How does an antibody grip a surface where acidic side chains lie among greasy ones? Carboxylates are costly to bury without polar partners, while the hydrocarbon beside them favors close, dry contact. This site on the ferredoxin subunit of a non-heme iron oxygenase from Alphaproteobacteria poses both problems at once.

Target sequence: MTSTQDEGEWVAVIAAADVPLGAMVPLEIGDLKIAIYNVDDIYLATSNVCTHQFALLTDGWLDGVMVECPLHGGQFDVTDGKAQGGTVTCDLATYPCREVNGLVEIRLTGVSP

Starting antibody Fv: VH: QVQLVQSGAEVKKPGSSVKVSCKASGGTYTNSILSWVRQAPGQGLEWMGWIIPIHGTTNYAQKFQGRVIITADESSNTAYMELNSLKSEDTAVYYCAKLERHYGSSSGDSFTFTEGIWGQGTMVTVSS VL: DIVLTQTPLSLPVSLGDQASISCRSSQSPVNSNGNNLVHWYLQKPGQSPKLLIYKASNRASGVPDRFSGSGSGTDFTLKISRVEAEDLGVYFCSQRIRKNGRTFGAGTKLELK

All structures and binding changes here are computed, and no measurement has confirmed them. The prefixes H: and L: mark the antibody's heavy and light chains, each numbered sequentially; residues without a prefix belong to the target. Every variant pairs two mutations, so neither can be credited or blamed alone.

What happens with arginine in place of H:Ser105 and isoleucine in place of L:Asn36? The modelled interface improves. Neither position, in CDR-H3 and CDR-L1 respectively, holds a steady target contact before or after. Elsewhere, H:Thr30 gains a hydrogen bond to Asp80, H:Tyr103 gains one to the Asp63 backbone, and H:Phe111 settles against Asp40, so the benefit may be indirect. Both mutations carry forward into the best design so far.

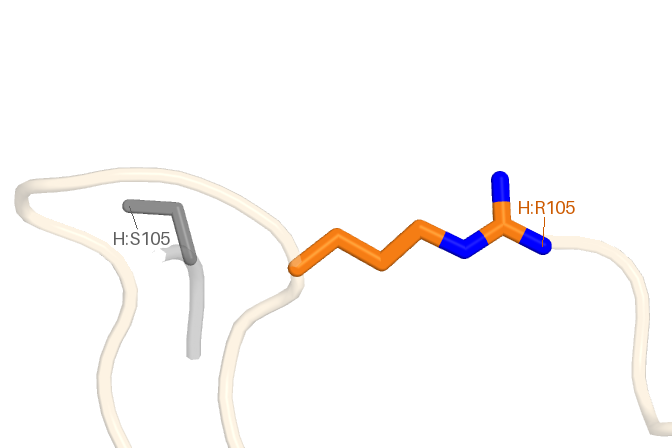
Arginine in place of H:Ser105, with the old side chain gray and the new one orange; target residues, blue in close-ups, are too distant to appear. The close-ups each come from a single predicted structure, whose polar contacts are dashed; a bond that most other predictions lack is treated as absent in the text.

How does the design fare with leucine in place of H:His55 and lysine in place of L:Asn100? It is far inferior by the score, and no reliable binding arrangement emerges. The CDR-H2 histidine had hydrogen-bonded to Thr94 and rested against Thr94, Tyr95 and Pro96. The CDR-L3 asparagine had bonded to Asp40's side chain and backbone. Leucine's side chain cannot hydrogen-bond, and lysine may be a poor geometric substitute for a short amide. The pair is dropped.

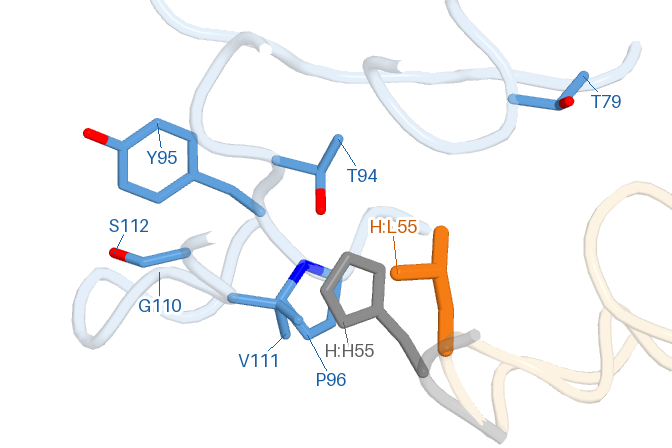
Leucine in place of H:His55, shown with Thr94, Tyr95 and Pro96.

What about tyrosine in place of H:Thr28 and valine in place of L:Asn33? Predicted binding diminishes sharply, and neither is kept. The CDR-H1 threonine had grazed Asp80 and the asparagine had leaned on Leu21; neither replacement keeps a steady contact. The antibody shifts, losing the H:Thr30 bond to Asp80 and a salt bridge between L:Lys99 and Glu99.

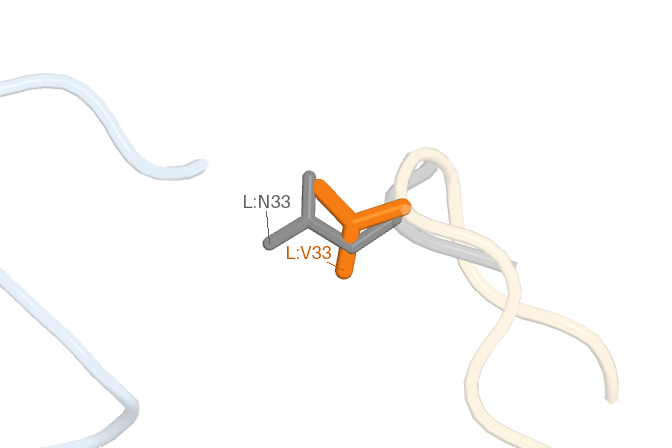
Valine in place of L:Asn33, with the old binder laid onto the new pose and no target residue near enough to draw.

What follows from valine in place of H:Ile54 and serine in place of H:Thr57? The modelled interface deteriorates greatly, so the best design so far stands. Valine still meets Asp80, and serine trades light contact with Pro96, Cys97 and Arg98 for a hydrogen bond to the Cys97 backbone. However, H:His55 loses its bond to Thr94. Trimming a carbon from each of these nearby residues may leave the histidine less well positioned.

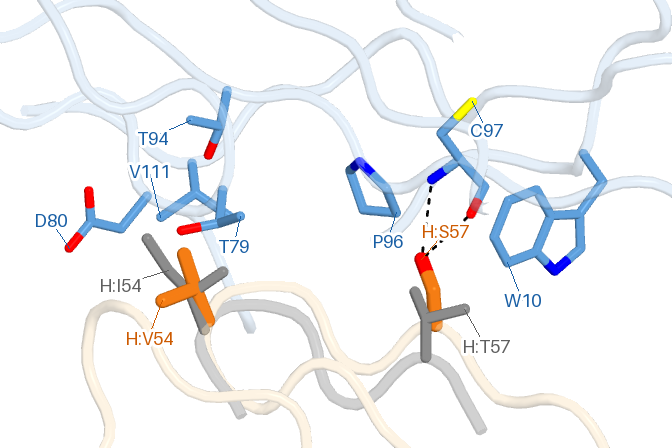
Valine in place of H:Ile54 and serine in place of H:Thr57, shown with Asp80, Thr94, Pro96 and Cys97.

And valine in place of H:Ile54 with threonine in place of L:Asn33? This pair is predicted to diminish binding greatly and is set aside. Both positions keep their partners, Asp80 and Leu21, so their own contacts explain little. Elsewhere, the salt bridge to Asp41 passes from L:Arg96 to L:Arg98, L:Lys99 loses Glu99, and L:Asn100 loses its bond to the Asp40 backbone.

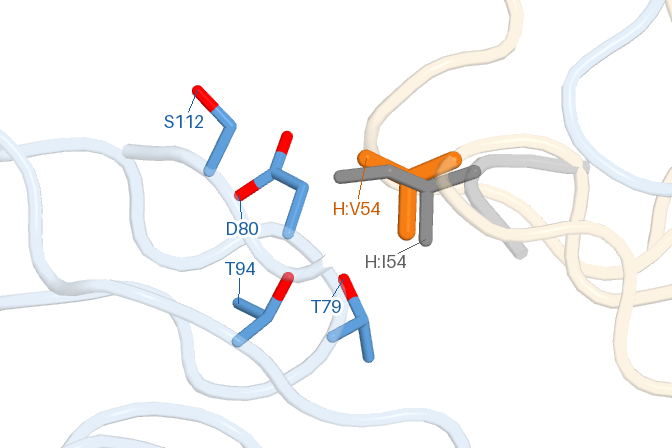
Valine in place of H:Ile54, shown with Thr79, Asp80 and Thr94.

What comes of valine in place of H:His55 and arginine in place of L:Leu37? The result is far inferior by the score and is discarded. With no dependable pose, new contacts cannot be read. Valine gives up the ring and hydrogen bonding that histidine offered Thr94. The CDR-L1 leucine had only brushed Asp40, and a positive charge there evidently does not rescue the pair.

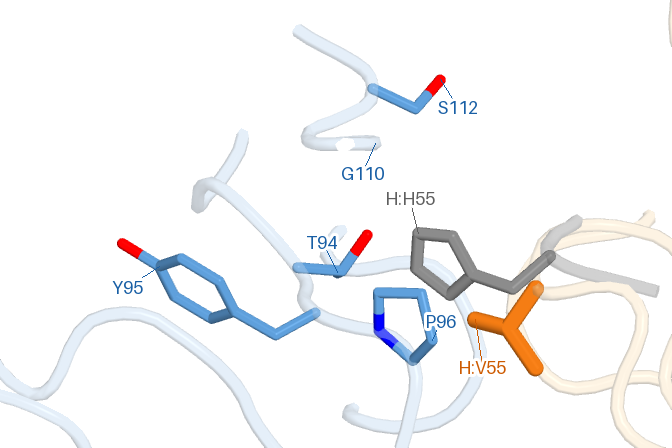
Valine in place of H:His55, laid onto the earlier design's pose near Thr94, Tyr95 and Pro96.

Suppose we put tyrosine in place of L:Arg96 and valine in place of L:Asn100? The modelled interface deteriorates severely, leaving the antibody's placement uncertain. The arginine had formed salt bridges with Asp40 and Asp41, and the asparagine had hydrogen-bonded to Asp40. Removing both the charge and the amide from CDR-L3 probably leaves this acidic loop short of partners. Neither mutation stays.

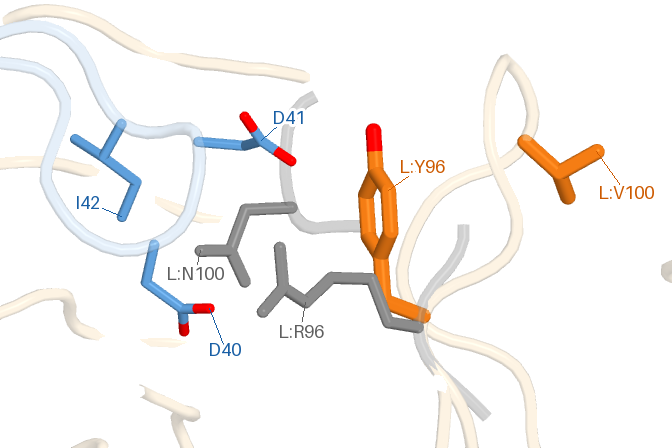
Tyrosine in place of L:Arg96 and valine in place of L:Asn100, laid onto the earlier design's pose beside Asp40, Asp41 and Ile42.

What do tyrosine in place of H:His55 and isoleucine in place of H:Thr112 do? They are predicted to boost binding, and this becomes the best design so far. Tyrosine lies against Leu44, Thr79, Thr94 and Tyr95, exchanging histidine's Thr94 bond for hydrogen bonds to the Ala45 and Val78 backbone. Its longer ring system seems to fill a recess while delivering a hydroxyl to main-chain partners. In CDR-H3, isoleucine swaps threonine's hydrogen bond to Asp40 for simple packing. H:Thr57 also settles onto Pro96, though L:Arg96 loses its bridge to Asp41.

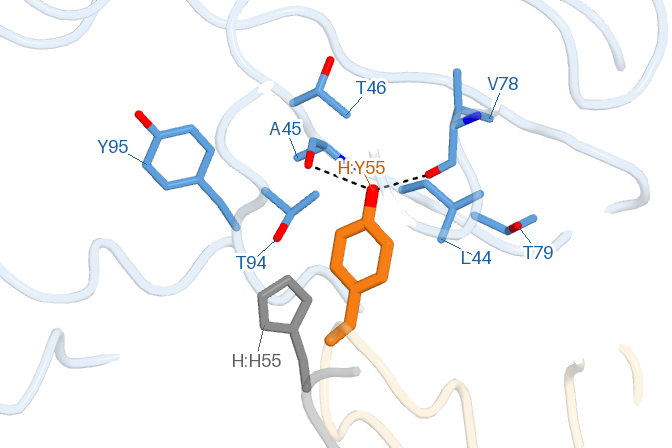
Tyrosine in place of H:His55, shown with Leu44, Ala45, Val78, Thr79, Thr94 and Tyr95.

What is the effect of isoleucine in place of H:Tyr103 and serine in place of L:Asn33? Predicted binding falls steeply, and both are rejected. Tyrosine had covered Asp63 and Gly64, whereas isoleucine finds no lasting contact; a flat ring may better suit the exposed backbone at a glycine. Serine only skims Leu21, and H:Asn31 loses its Asp77 hydrogen bond and its packing against Asp80.

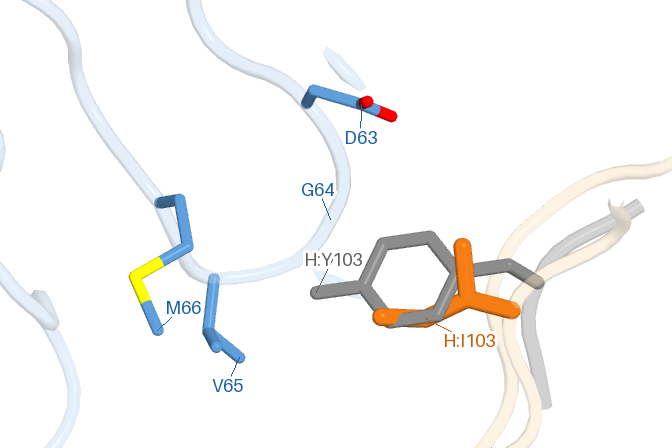
Isoleucine in place of H:Tyr103, shown with Asp63, Gly64, Val65 and Met66.

How about proline in place of H:Ile52 and tyrosine in place of L:Asn100? This variant ranks far below the best design so far. Proline loses isoleucine's faint contacts with Ile42, Leu44 and Thr79 and may distort CDR-H2. Tyrosine, perhaps too bulky, retains none of asparagine's hold on Asp40 and Ile42. H:Thr57 reaches Trp10, but H:Thr30 and H:Asn31 loosen their grip on Asp80.

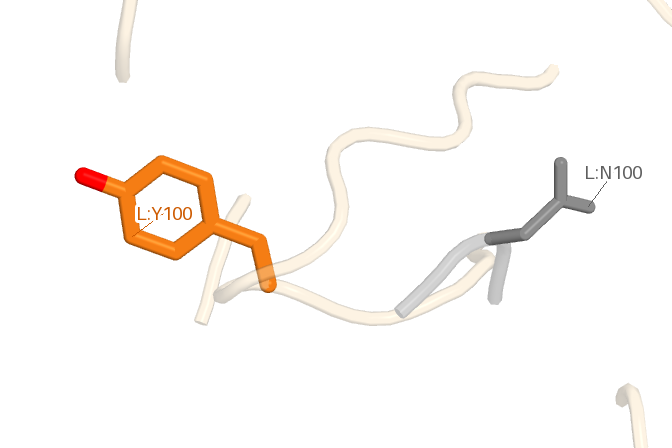
Tyrosine in place of L:Asn100, with the old binder laid onto the new pose and no target residue within drawing range.

Where do valine in place of H:Thr28 and serine in place of H:Tyr55 lead? The modelled interface deteriorates markedly, and the earlier residues stay. Valine loses a slight touch on Asp80. Serine meets only Pro96, which H:Thr57 releases. Although serine has a hydroxyl, it appears too short to reach the Ala45 and Val78 backbone or fill the space beside Leu44.

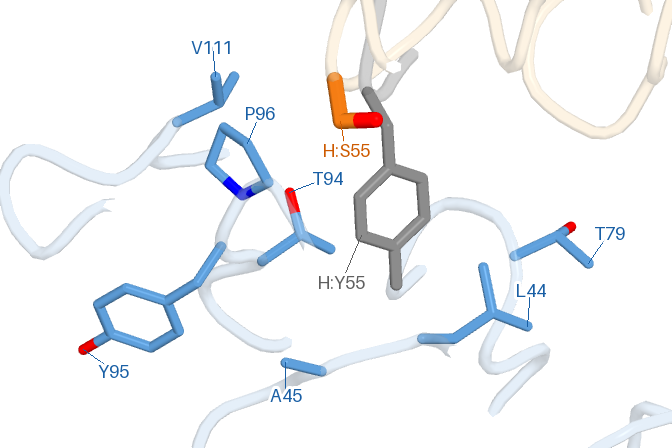
Serine in place of H:Tyr55, shown with Leu44, Ala45, Thr94, Tyr95 and Pro96.

What results from histidine in place of L:Arg96 and isoleucine in place of L:Asn100? The variant is inferior by the score and goes no further. Histidine reduces the Asp40 salt bridge to a hydrogen bond, and isoleucine forfeits asparagine's contacts with Asp40 and Ile42. New contact between L:Arg98 and Asp41 apparently cannot make up for the weaker polar pairing.

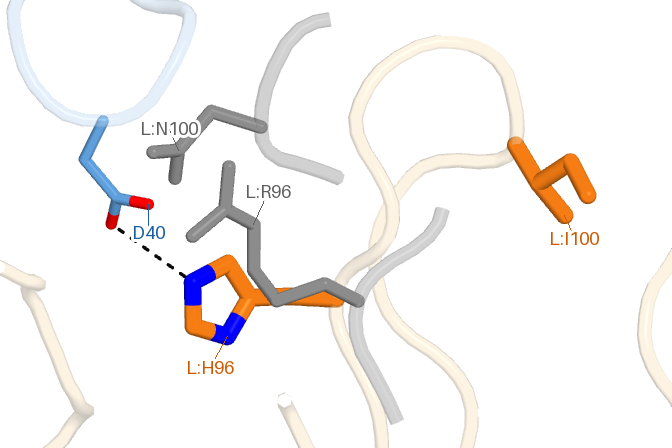
Isoleucine in place of L:Asn100 and histidine in place of L:Arg96 near Asp40, with the old binder laid onto the new pose.

What changes with methionine in place of H:Thr57 and leucine in place of L:Asn100? Predicted binding diminishes greatly, so neither is adopted. Methionine leaves Pro96 for Ile42 and Leu44. Leucine touches Asp40 and Ile42 but can hydrogen-bond to Asp40 only through its own backbone. L:Lys99 gains contacts with Asp40 and Asp41, and H:Asn31 with Lys82, yet H:Thr30 lets go of Asp80 and H:Asn31 of Asp77. The new contacts seem a poor exchange for those hydrogen bonds.

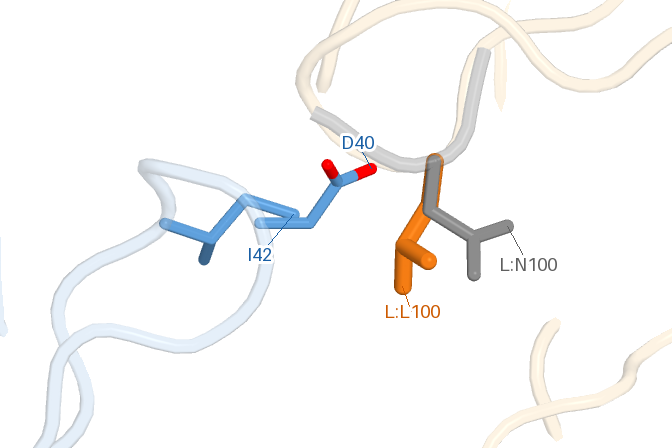
Leucine in place of L:Asn100 beside Asp40 and Ile42, with the old binder laid onto the new pose.

What happens with arginine in place of H:Tyr55 and leucine in place of H:Phe111? The design is far inferior by the score, has no trustworthy pose, and is dropped. Arginine would bring a flexible, charged chain into tyrosine's uncharged recess. Leucine offers less surface than the phenylalanine that spanned Val39, Asp40, Gly64 and Val65. Either could be responsible.

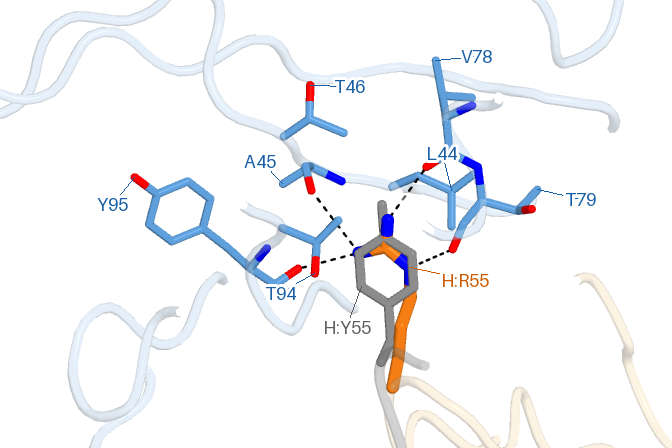
Arginine in place of H:Tyr55, shown with Leu44, Ala45, Val78, Thr79, Thr94 and Tyr95.

The best design overall carries H:Tyr55, H:Arg105, H:Ile112 and L:Ile36. It is far superior to the start by the score, and its interface is confidently predicted.

Final design: VH: QVQLVQSGAEVKKPGSSVKVSCKASGGTYTNSILSWVRQAPGQGLEWMGWIIPIYGTTNYAQKFQGRVIITADESSNTAYMELNSLKSEDTAVYYCAKLERHYGRSSGDSFIFTEGIWGQGTMVTVSS VL: DIVLTQTPLSLPVSLGDQASISCRSSQSPVNSNGNILVHWYLQKPGQSPKLLIYKASNRASGVPDRFSGSGSGTDFTLKISRVEAEDLGVYFCSQRIRKNGRTFGAGTKLELK

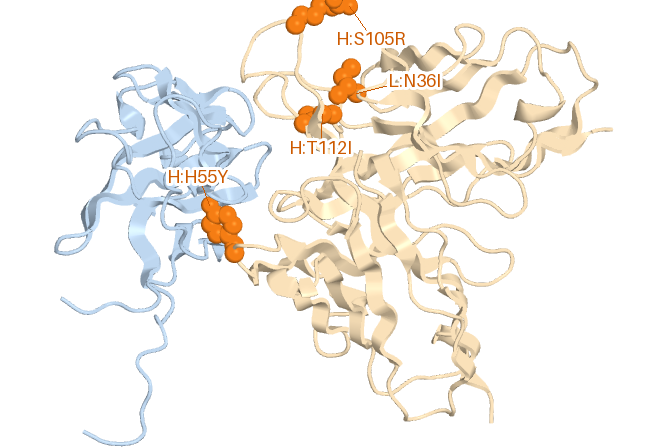
The whole final complex, with the target pale blue, the binder pale orange and side chains that differ from the start as orange spheres.

For this target, the predictions favor aromatic rings over the uncharged patches and well-placed polar groups at the acids. Tyrosine at H:55 suits the recess by Leu44 and Tyr95, combining a ring with backbone hydrogen bonds. H:Tyr103 covers Asp63 and Gly64, H:Phe111 and H:Phe113 cover Val39 and Val65, and H:Trp50 meets Ile42. Asp40 is served by the charge of L:Arg96 and the amide of L:Asn100, while H:Arg101, H:Asn31 and H:Thr30 pair with Asp77 and Asp80. The first two of those heavy-chain residues, like H:Thr30, H:Trp50 and H:Phe113, were never mutated, so their importance rests on modelled contacts alone.

The predictions argue against aliphatic, small or charged residues at H:55, shortening H:Ile54, and replacing L:Asn100, L:Arg96 or L:Asn33 with the residues tried. Because the mutations came in pairs, these are patterns across variants rather than separate verdicts on each residue.